The target is an anti-sigma factor antagonist from an unclassified member of Candidatus Omnitrophota, and the binder is a minibinder of 75 residues.

Target sequence: MEAKLFEQDGVTILQVTGEINISTSPDLRKVFEKNAGKKLVVDLAKVNYIDSSGLATLVEMLKKMKSQGGSLGLAGMSEKVKSLFEITKLDKLFLVYNTQAEAVSRAK

Starting binder sequence: SSSESDEEILKELLEAAVNMPPPNAKIILHVVIEAFRDDKEELKKKAIKIIEKLAKEGKVSEEKAKKLIEIIKNA

A model of the two together, with the target as the first chain:
């Protein structure tokens, strides 16, 4: 898993590449903890796989972001990842956007 | 407060789980347990109470509620 962090128009972007699973979640958790309280968008366009541990990590981070006055949006899901969020109804917990650009525009 | 937000997230996940086919519900229950791991035993008690309330309200069958509760207890 590779993660790139940058800021665009007051929104912090976390671009993730690869898999979000039990072996990669600790690294992802560390990035979220350093950015708690911010307006954060996770760009999932380069994420090809998420398992139940990866989903739990995103929910855990949503809880932490909300508790510190921040926000957590998700952008750019592939059809496979989007289907997983829909069948688990997790798409209803998060702010979900089709693209990073849409997320940045609406997160402001 | 953060604890109120956490309880709302927990309730939404469990309401989703009772309305899903069992394989999907199991995924959500595992997500709940892993995402709320800071106090696992207190989480389990809260989750069981929410499912029991949903069964009492007729939102899930008693048989399905027992299966979901057993999954939580054994996690």

The structures and the outcomes below are both computed: each verdict condenses how a structure prediction model sees the interface, and none comes from a laboratory measurement.

Trial 1 combines three substitutions on the binder's first helix, D6N/E12M/L13F. The triple variant ranks far worse than the starting design, which remains the best design so far. Before the change, the binder's D6 lies against the target's K63, while E12 and L13 both rest on the target's L93. Afterwards the model cannot place any of the three new side chains with confidence. The larger, aromatic F13 may fit poorly where L13 sat, but the three changes arrive together and the trial cannot say which of them does the damage.

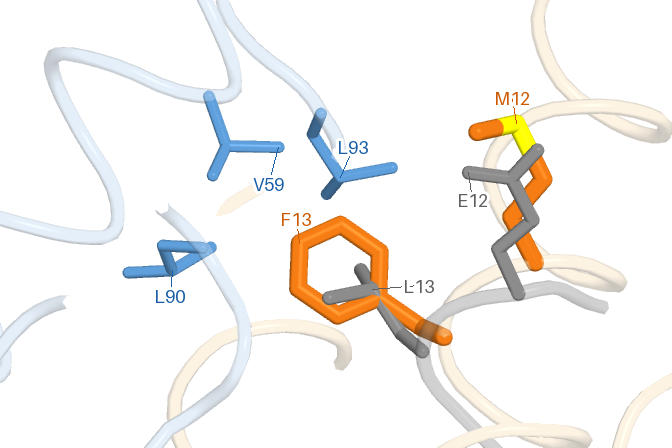
L13F and E12M on the binder, with target residues V59, L90 and L93 (old side chains gray, new ones orange, target residues blue). Only one of the repeated predictions is pictured each time, with dashes for its possible hydrogen bonds; the description keeps to bonds found in a majority of the models.

Trial 2 makes a single substitution at the first of those positions, D6Q. Predicted binding is essentially unchanged, and the substitution is not carried forward. Q6 still touches the target's K63, as D6 does. The acid offers a charge opposite to that of the lysine and the amide does not, so the attraction between those charges probably counts for little here. Two small shifts appear elsewhere: the binder's D38 comes near the target's E60, which has the same charge, and the binder's I28 loses its contact with the target's L90.

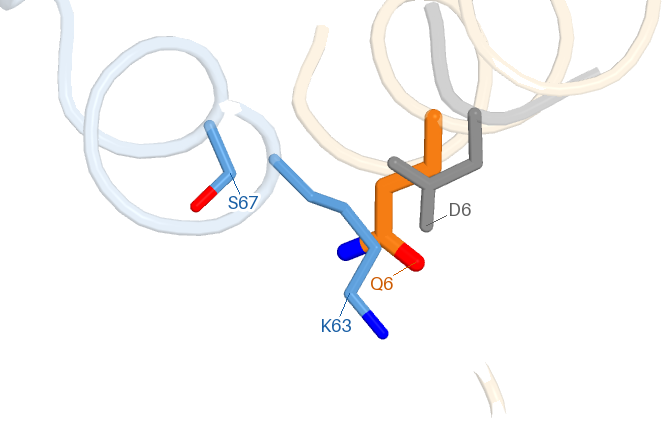
D6Q on the binder, with target residues K63 and S67.

Trial 3 moves to the second helix with E34L. The variant is superior by the score and becomes the best design so far. In the starting design, E34 hydrogen-bonds to the target's S53 and also lies against A56. L34 gives up the hydrogen bond but stays in contact with both residues. A likely reason is that a greasy side chain suits the neighborhood of A56 better than a charged one, by enough to outweigh the lost bond. The gain comes even though I28 loses its contact with L90 and the binder's A35 loses one with the target's E60.

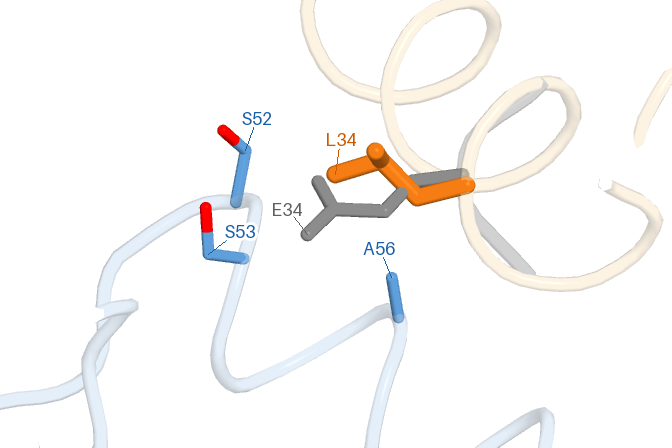
E34L on the binder, with target residues S52, S53 and A56.

Trial 4 tests M20L/V31L/L34A on that improved design. Predicted affinity falls steeply, and the best design so far keeps M20, V31 and L34. In the loop between the helices, L20 still meets the target's T88 and K89 but no longer reaches I87. On the second helix, L31 exchanges a contact with S52 for one with L90. The most visible loss is at position 34, where the small A34 makes only marginal contact with A56 and none with S53. That lost surface may explain much of the fall, though the trial does not separate the three changes.

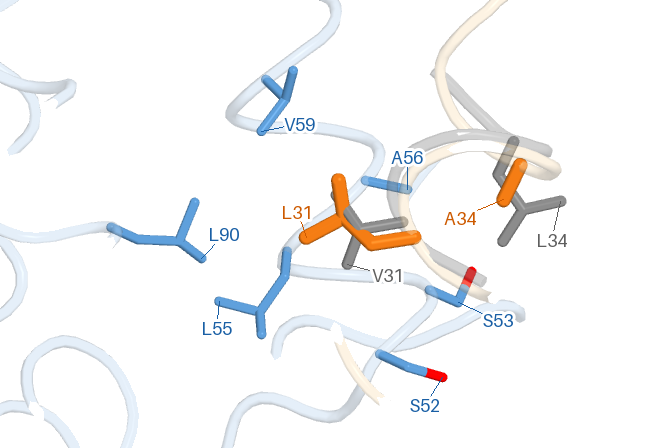
V31L and L34A on the binder, with target residues S52, S53, L55, A56, V59 and L90.

Trial 5 brings together M20I/K26R/F36W. The combination ranks better, and all three substitutions are carried forward. I20 keeps the loop's contacts with the target's T88 and K89 while losing the one with I87. Position 26, on the second helix, has no steady contact with the target either before or after. At the end of the same helix, F36 lies against the target's K63, and W36 covers both K63 and V59. The wider aromatic surface of tryptophan is a plausible source of the gain, but the credit belongs to the set, since no trial tests its members singly.

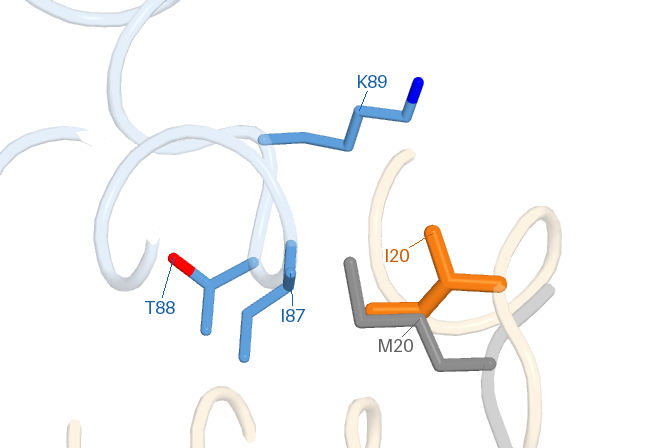
M20I on the binder, with target residues I87, T88 and K89.

Trial 6 returns to the first helix with E12Q. It ranks about level with the best design so far, which is kept. E12 rests on the target's L93, and so does Q12. The two side chains are close in size and differ mainly in charge, so the negative charge at this position seems to matter little.

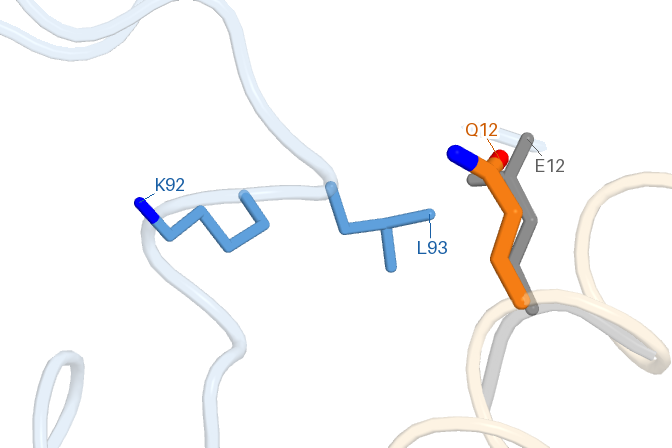
E12Q on the binder, with target residues K92 and L93.

Trial 7 tries E12D at the same position. Predicted binding again holds steady, and E12 stays. Aspartate keeps the charge but is shorter, and it makes only slight contact with L93. Taken with the previous trial, this suggests that the interface depends little on either the charge or the full reach of the side chain at position 12.

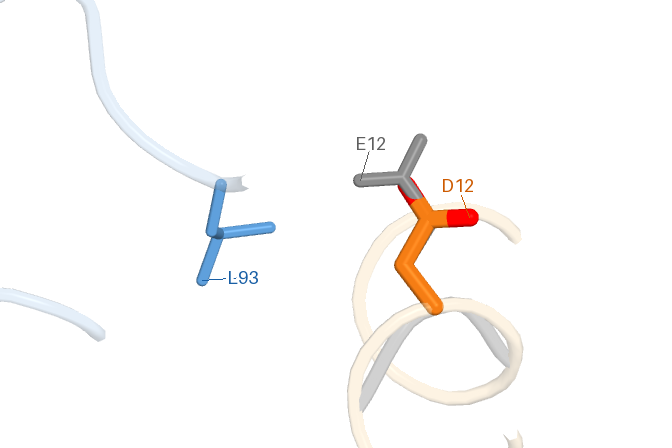
E12D on the binder, with target residue L93.

Trial 8 substitutes I28L on the second helix. The variant is predicted to bind more tightly and becomes the best design so far. I28 touches only the target's T88 at this stage, whereas L28 touches T88 and L90 together. Leucine is no larger than isoleucine but is shaped differently, which may let it reach the second residue. The improvement comes despite three contacts lost elsewhere: S2 with S67, V31 with V59 and L34 with S53, the binder's residue named first in each pair.

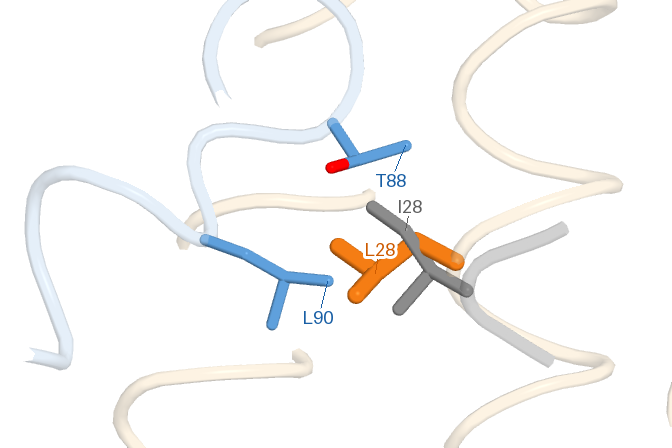
I28L on the binder, with target residues T88 and L90.

Trial 9 joins S5A/L13K/L28S. The result is far inferior by the score, and none of the three is kept. Beforehand S5 grazes the target's K63, K66 and S67, L13 rests on L93, and L28 covers T88 and L90. In the variant, no new side chain is placed confidently. Two greasy contacts give way to polar or charged residues at once, a likely cause of the collapse, although the separate shares remain unknown.

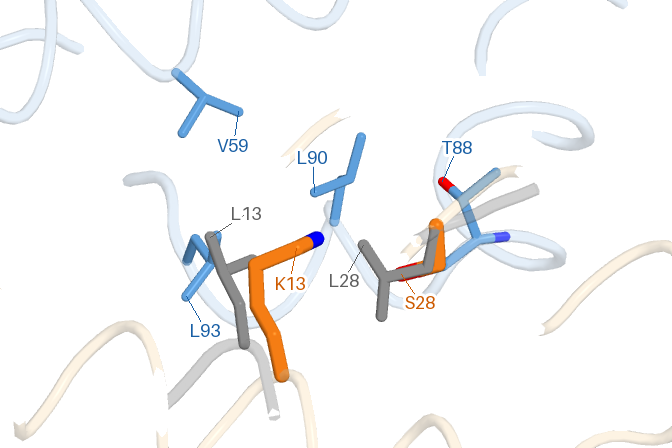
L13K and L28S on the binder, with target residues V59, T88, L90 and L93.

Trial 10 isolates position 13 with L13Q. On its own, this substitution ranks far worse, so L13 stays. The leucine lies against the target's L93, one greasy side chain on another, and the model has no confident placement for Q13. The polar amide is probably a poor partner for that leucine. Because nothing else changes, the large loss can be assigned to this position.

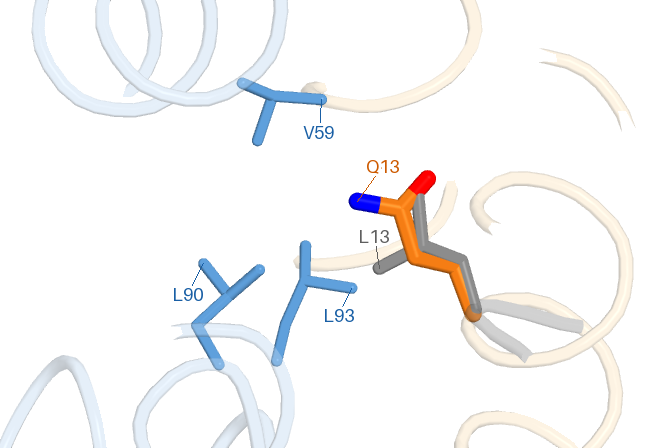
L13Q on the binder, laid onto the pose of the earlier design, with target residues V59, L90 and L93.

Trial 11 combines I9L/L13M/A35W. Predicted affinity drops sharply, and the best design so far stands. On the first helix, I9 touches the target's L62, K63, K66 and L93, but L9 keeps only L93 and adds V59. M13 holds on to L93 and also meets V59. On the second helix, A35 sits against A56 and V59 while its backbone hydrogen-bonds to K63. W35 gains contact with E60, but that backbone bond is gone. Nearby, L34 loses A56 and W36 loses K63, even as D6 forms a salt bridge with K63. Tryptophan's bulk in place of a small alanine may push its neighbors away, though the other two substitutions could share the blame.

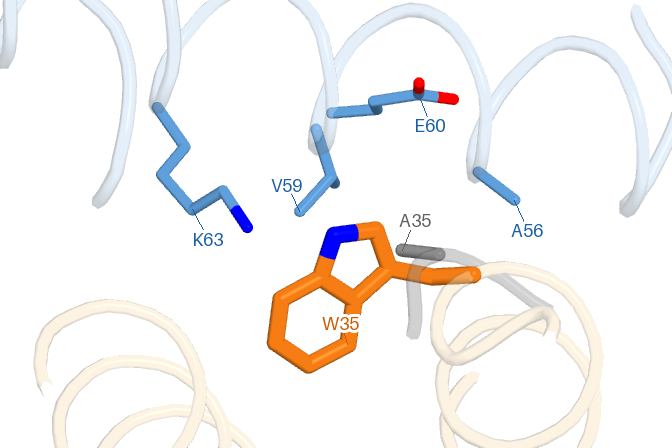
A35W on the binder, with target residues A56, V59, E60 and K63.

Trial 12 makes the modest change V31I on the second helix. The variant neither gains nor loses noticeably in rank, and V31 is retained. Both side chains lie against the target's S52, L55 and A56, and the slightly larger I31 also touches L90. That extra contact brings no predicted benefit, perhaps because L28 already covers L90.

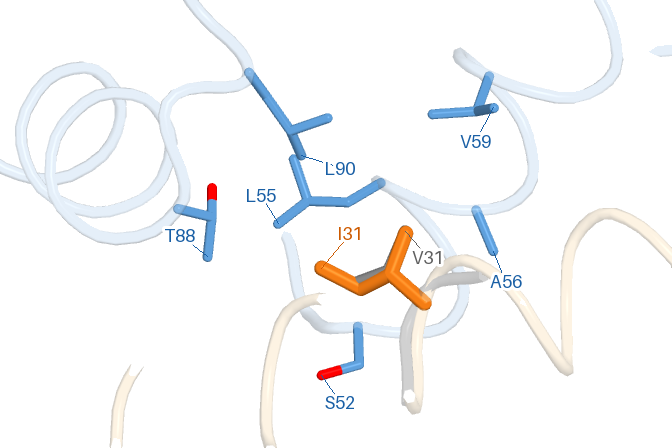
V31I on the binder, with target residues S52, L55, A56, V59, T88 and L90.

Trial 13 substitutes S5V near the start of the first helix. Its predicted binding matches that of the best design so far, which is left as it is. S5 only brushes K63, K66 and S67 on the target, while V5 makes firmer contact with K66 and S67. In exchange, D6 loses K63 and I9 loses K66. The local gain and these nearby losses may simply offset one another.

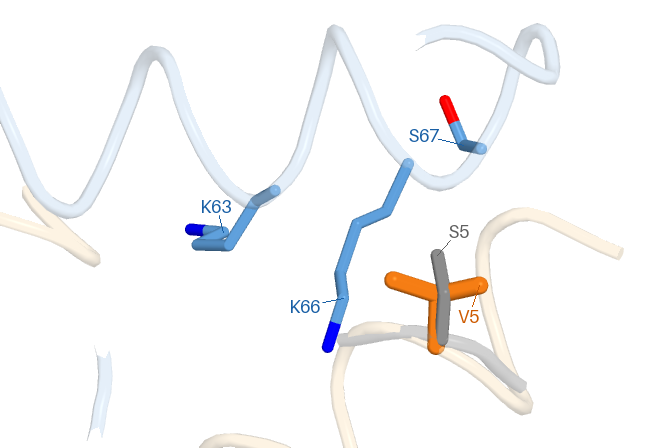
S5V on the binder, with target residues K63, K66 and S67.

Trial 14 sets D6I/E12K/I20V together. The variant is predicted to bind more weakly, and all three original residues remain. I6 still touches the target's K63 and K12 still touches L93, so the first helix looks little altered by its contacts. In the loop, V20 keeps K89 but loses T88, and elsewhere L34 loses S52. The smaller valine may cover too little of the target, but the changes are not separated.

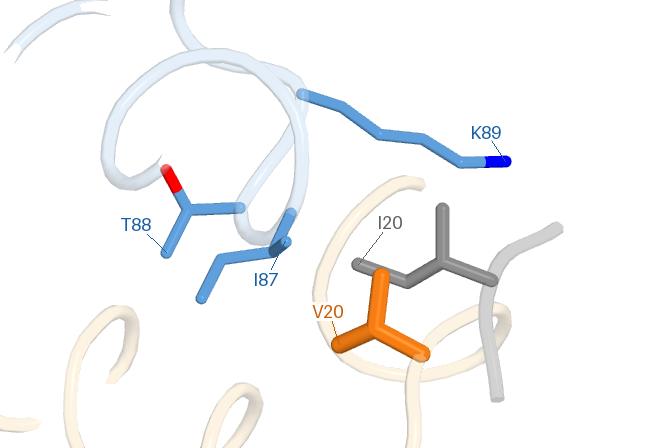
I20V on the binder, with target residues I87, T88 and K89.

Trial 15 makes the substitution N19Q at the end of the first helix. It leaves the ranking about where it was, and N19 is kept. N19 has no steady contact with the target, and the longer Q19 just reaches K89. Such a faint contact between polar side chains probably adds little.

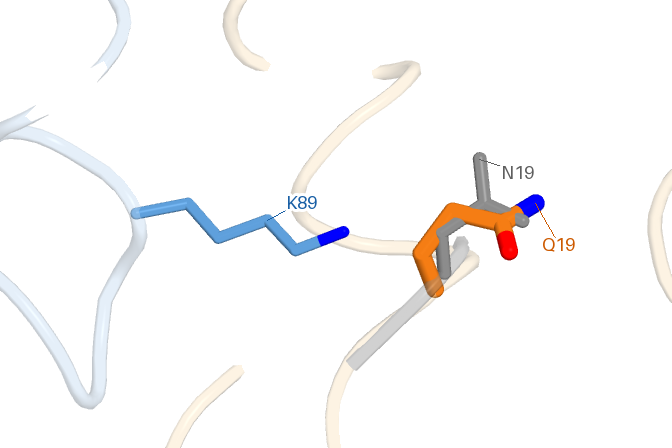
N19Q on the binder, with target residue K89.

Trial 16 revisits the second helix with L28Q. This variant is inferior by the score, and L28 stays. Q28 still meets the target's T88 but no longer touches L90, a contact that V31 picks up instead. A polar amide is likely a weaker match than leucine for the greasy L90, and the contact from V31 does not make up for the change.

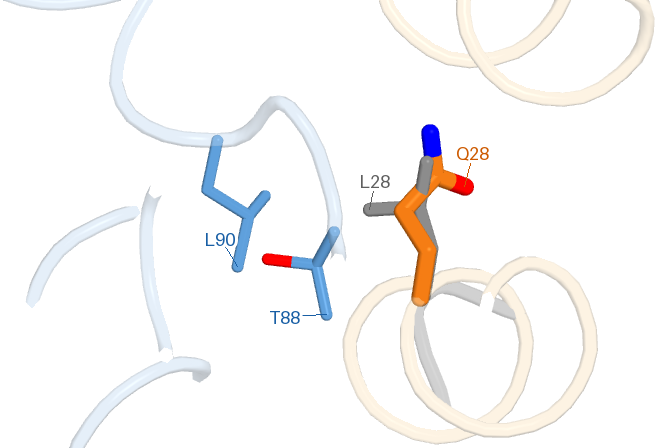
L28Q on the binder, with target residues T88 and L90.

Trial 17 places a charge at the same position with L28K. Predicted binding is greatly reduced, and L28 is retained. The side chain of K28 hydrogen-bonds to the backbone of the target's T88 and stays in contact with that residue, but the contact with L90 is gone. The new bond evidently does not compensate, probably because a charged group is poorly suited to a spot beside L90.

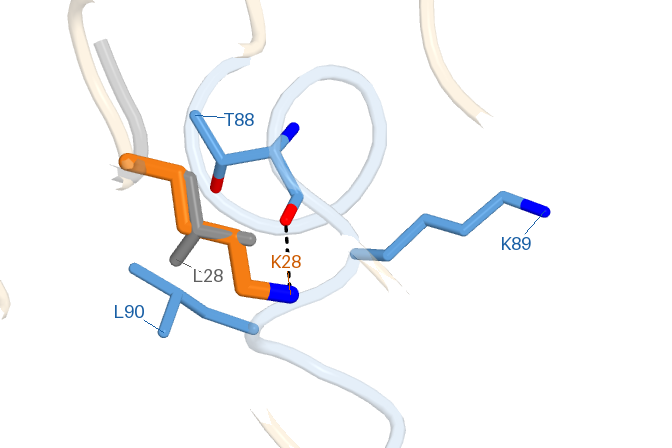
L28K on the binder, with target residues T88, K89 and L90.

The best design overall is therefore the one reached in trial 8. It carries M20I, K26R, I28L, E34L and F36W, and it ranks far better than the starting design.

Final binder sequence: SSSESDEEILKELLEAAVNIPPPNARILLHVVILAWRDDKEELKKKAIKIIEKLAKEGKVSEEKAKKLIEIIKNA

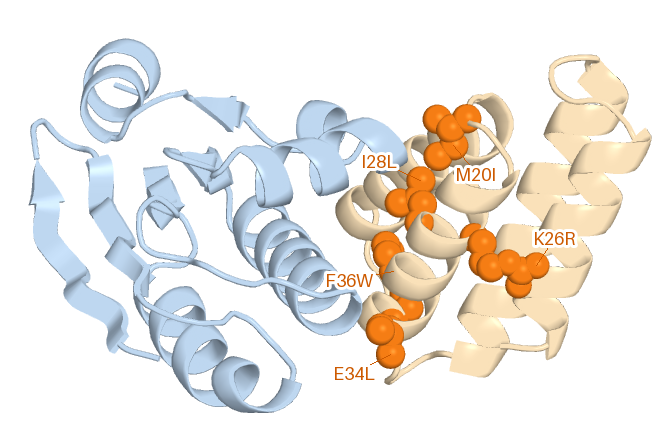
The whole final complex, with the target in pale blue, the binder in pale orange and the side chains that differ from the start as orange spheres.

For this target, the predictions favor a binder whose two helices present greasy side chains to the target's own greasy patches. Position 13 needs leucine against L93: glutamine alone is very costly there, and the sets containing phenylalanine, lysine or methionine all fail. Position 28 also favors leucine, which covers T88 and L90. Isoleucine ranks lower, glutamine lower still, and lysine fares very badly despite its hydrogen bond. Position 34 favors leucine over glutamate beside A56, and alanine appears too small, though it was tried only in a set. Valine and isoleucine serve equally well at position 31.

Other preferences are less certain. Isoleucine at position 20 and tryptophan at position 36 belong to a set that improves the ranking, but neither is tested alone. Keeping alanine at position 35 looks prudent, since tryptophan there appears only in a failing set. Positions 5, 6, 12 and 19 tolerate the single changes tried, so they offer little leverage. What the predictions advise against is placing polar or charged side chains opposite L90 and L93, or trading greasy contact for one new hydrogen bond.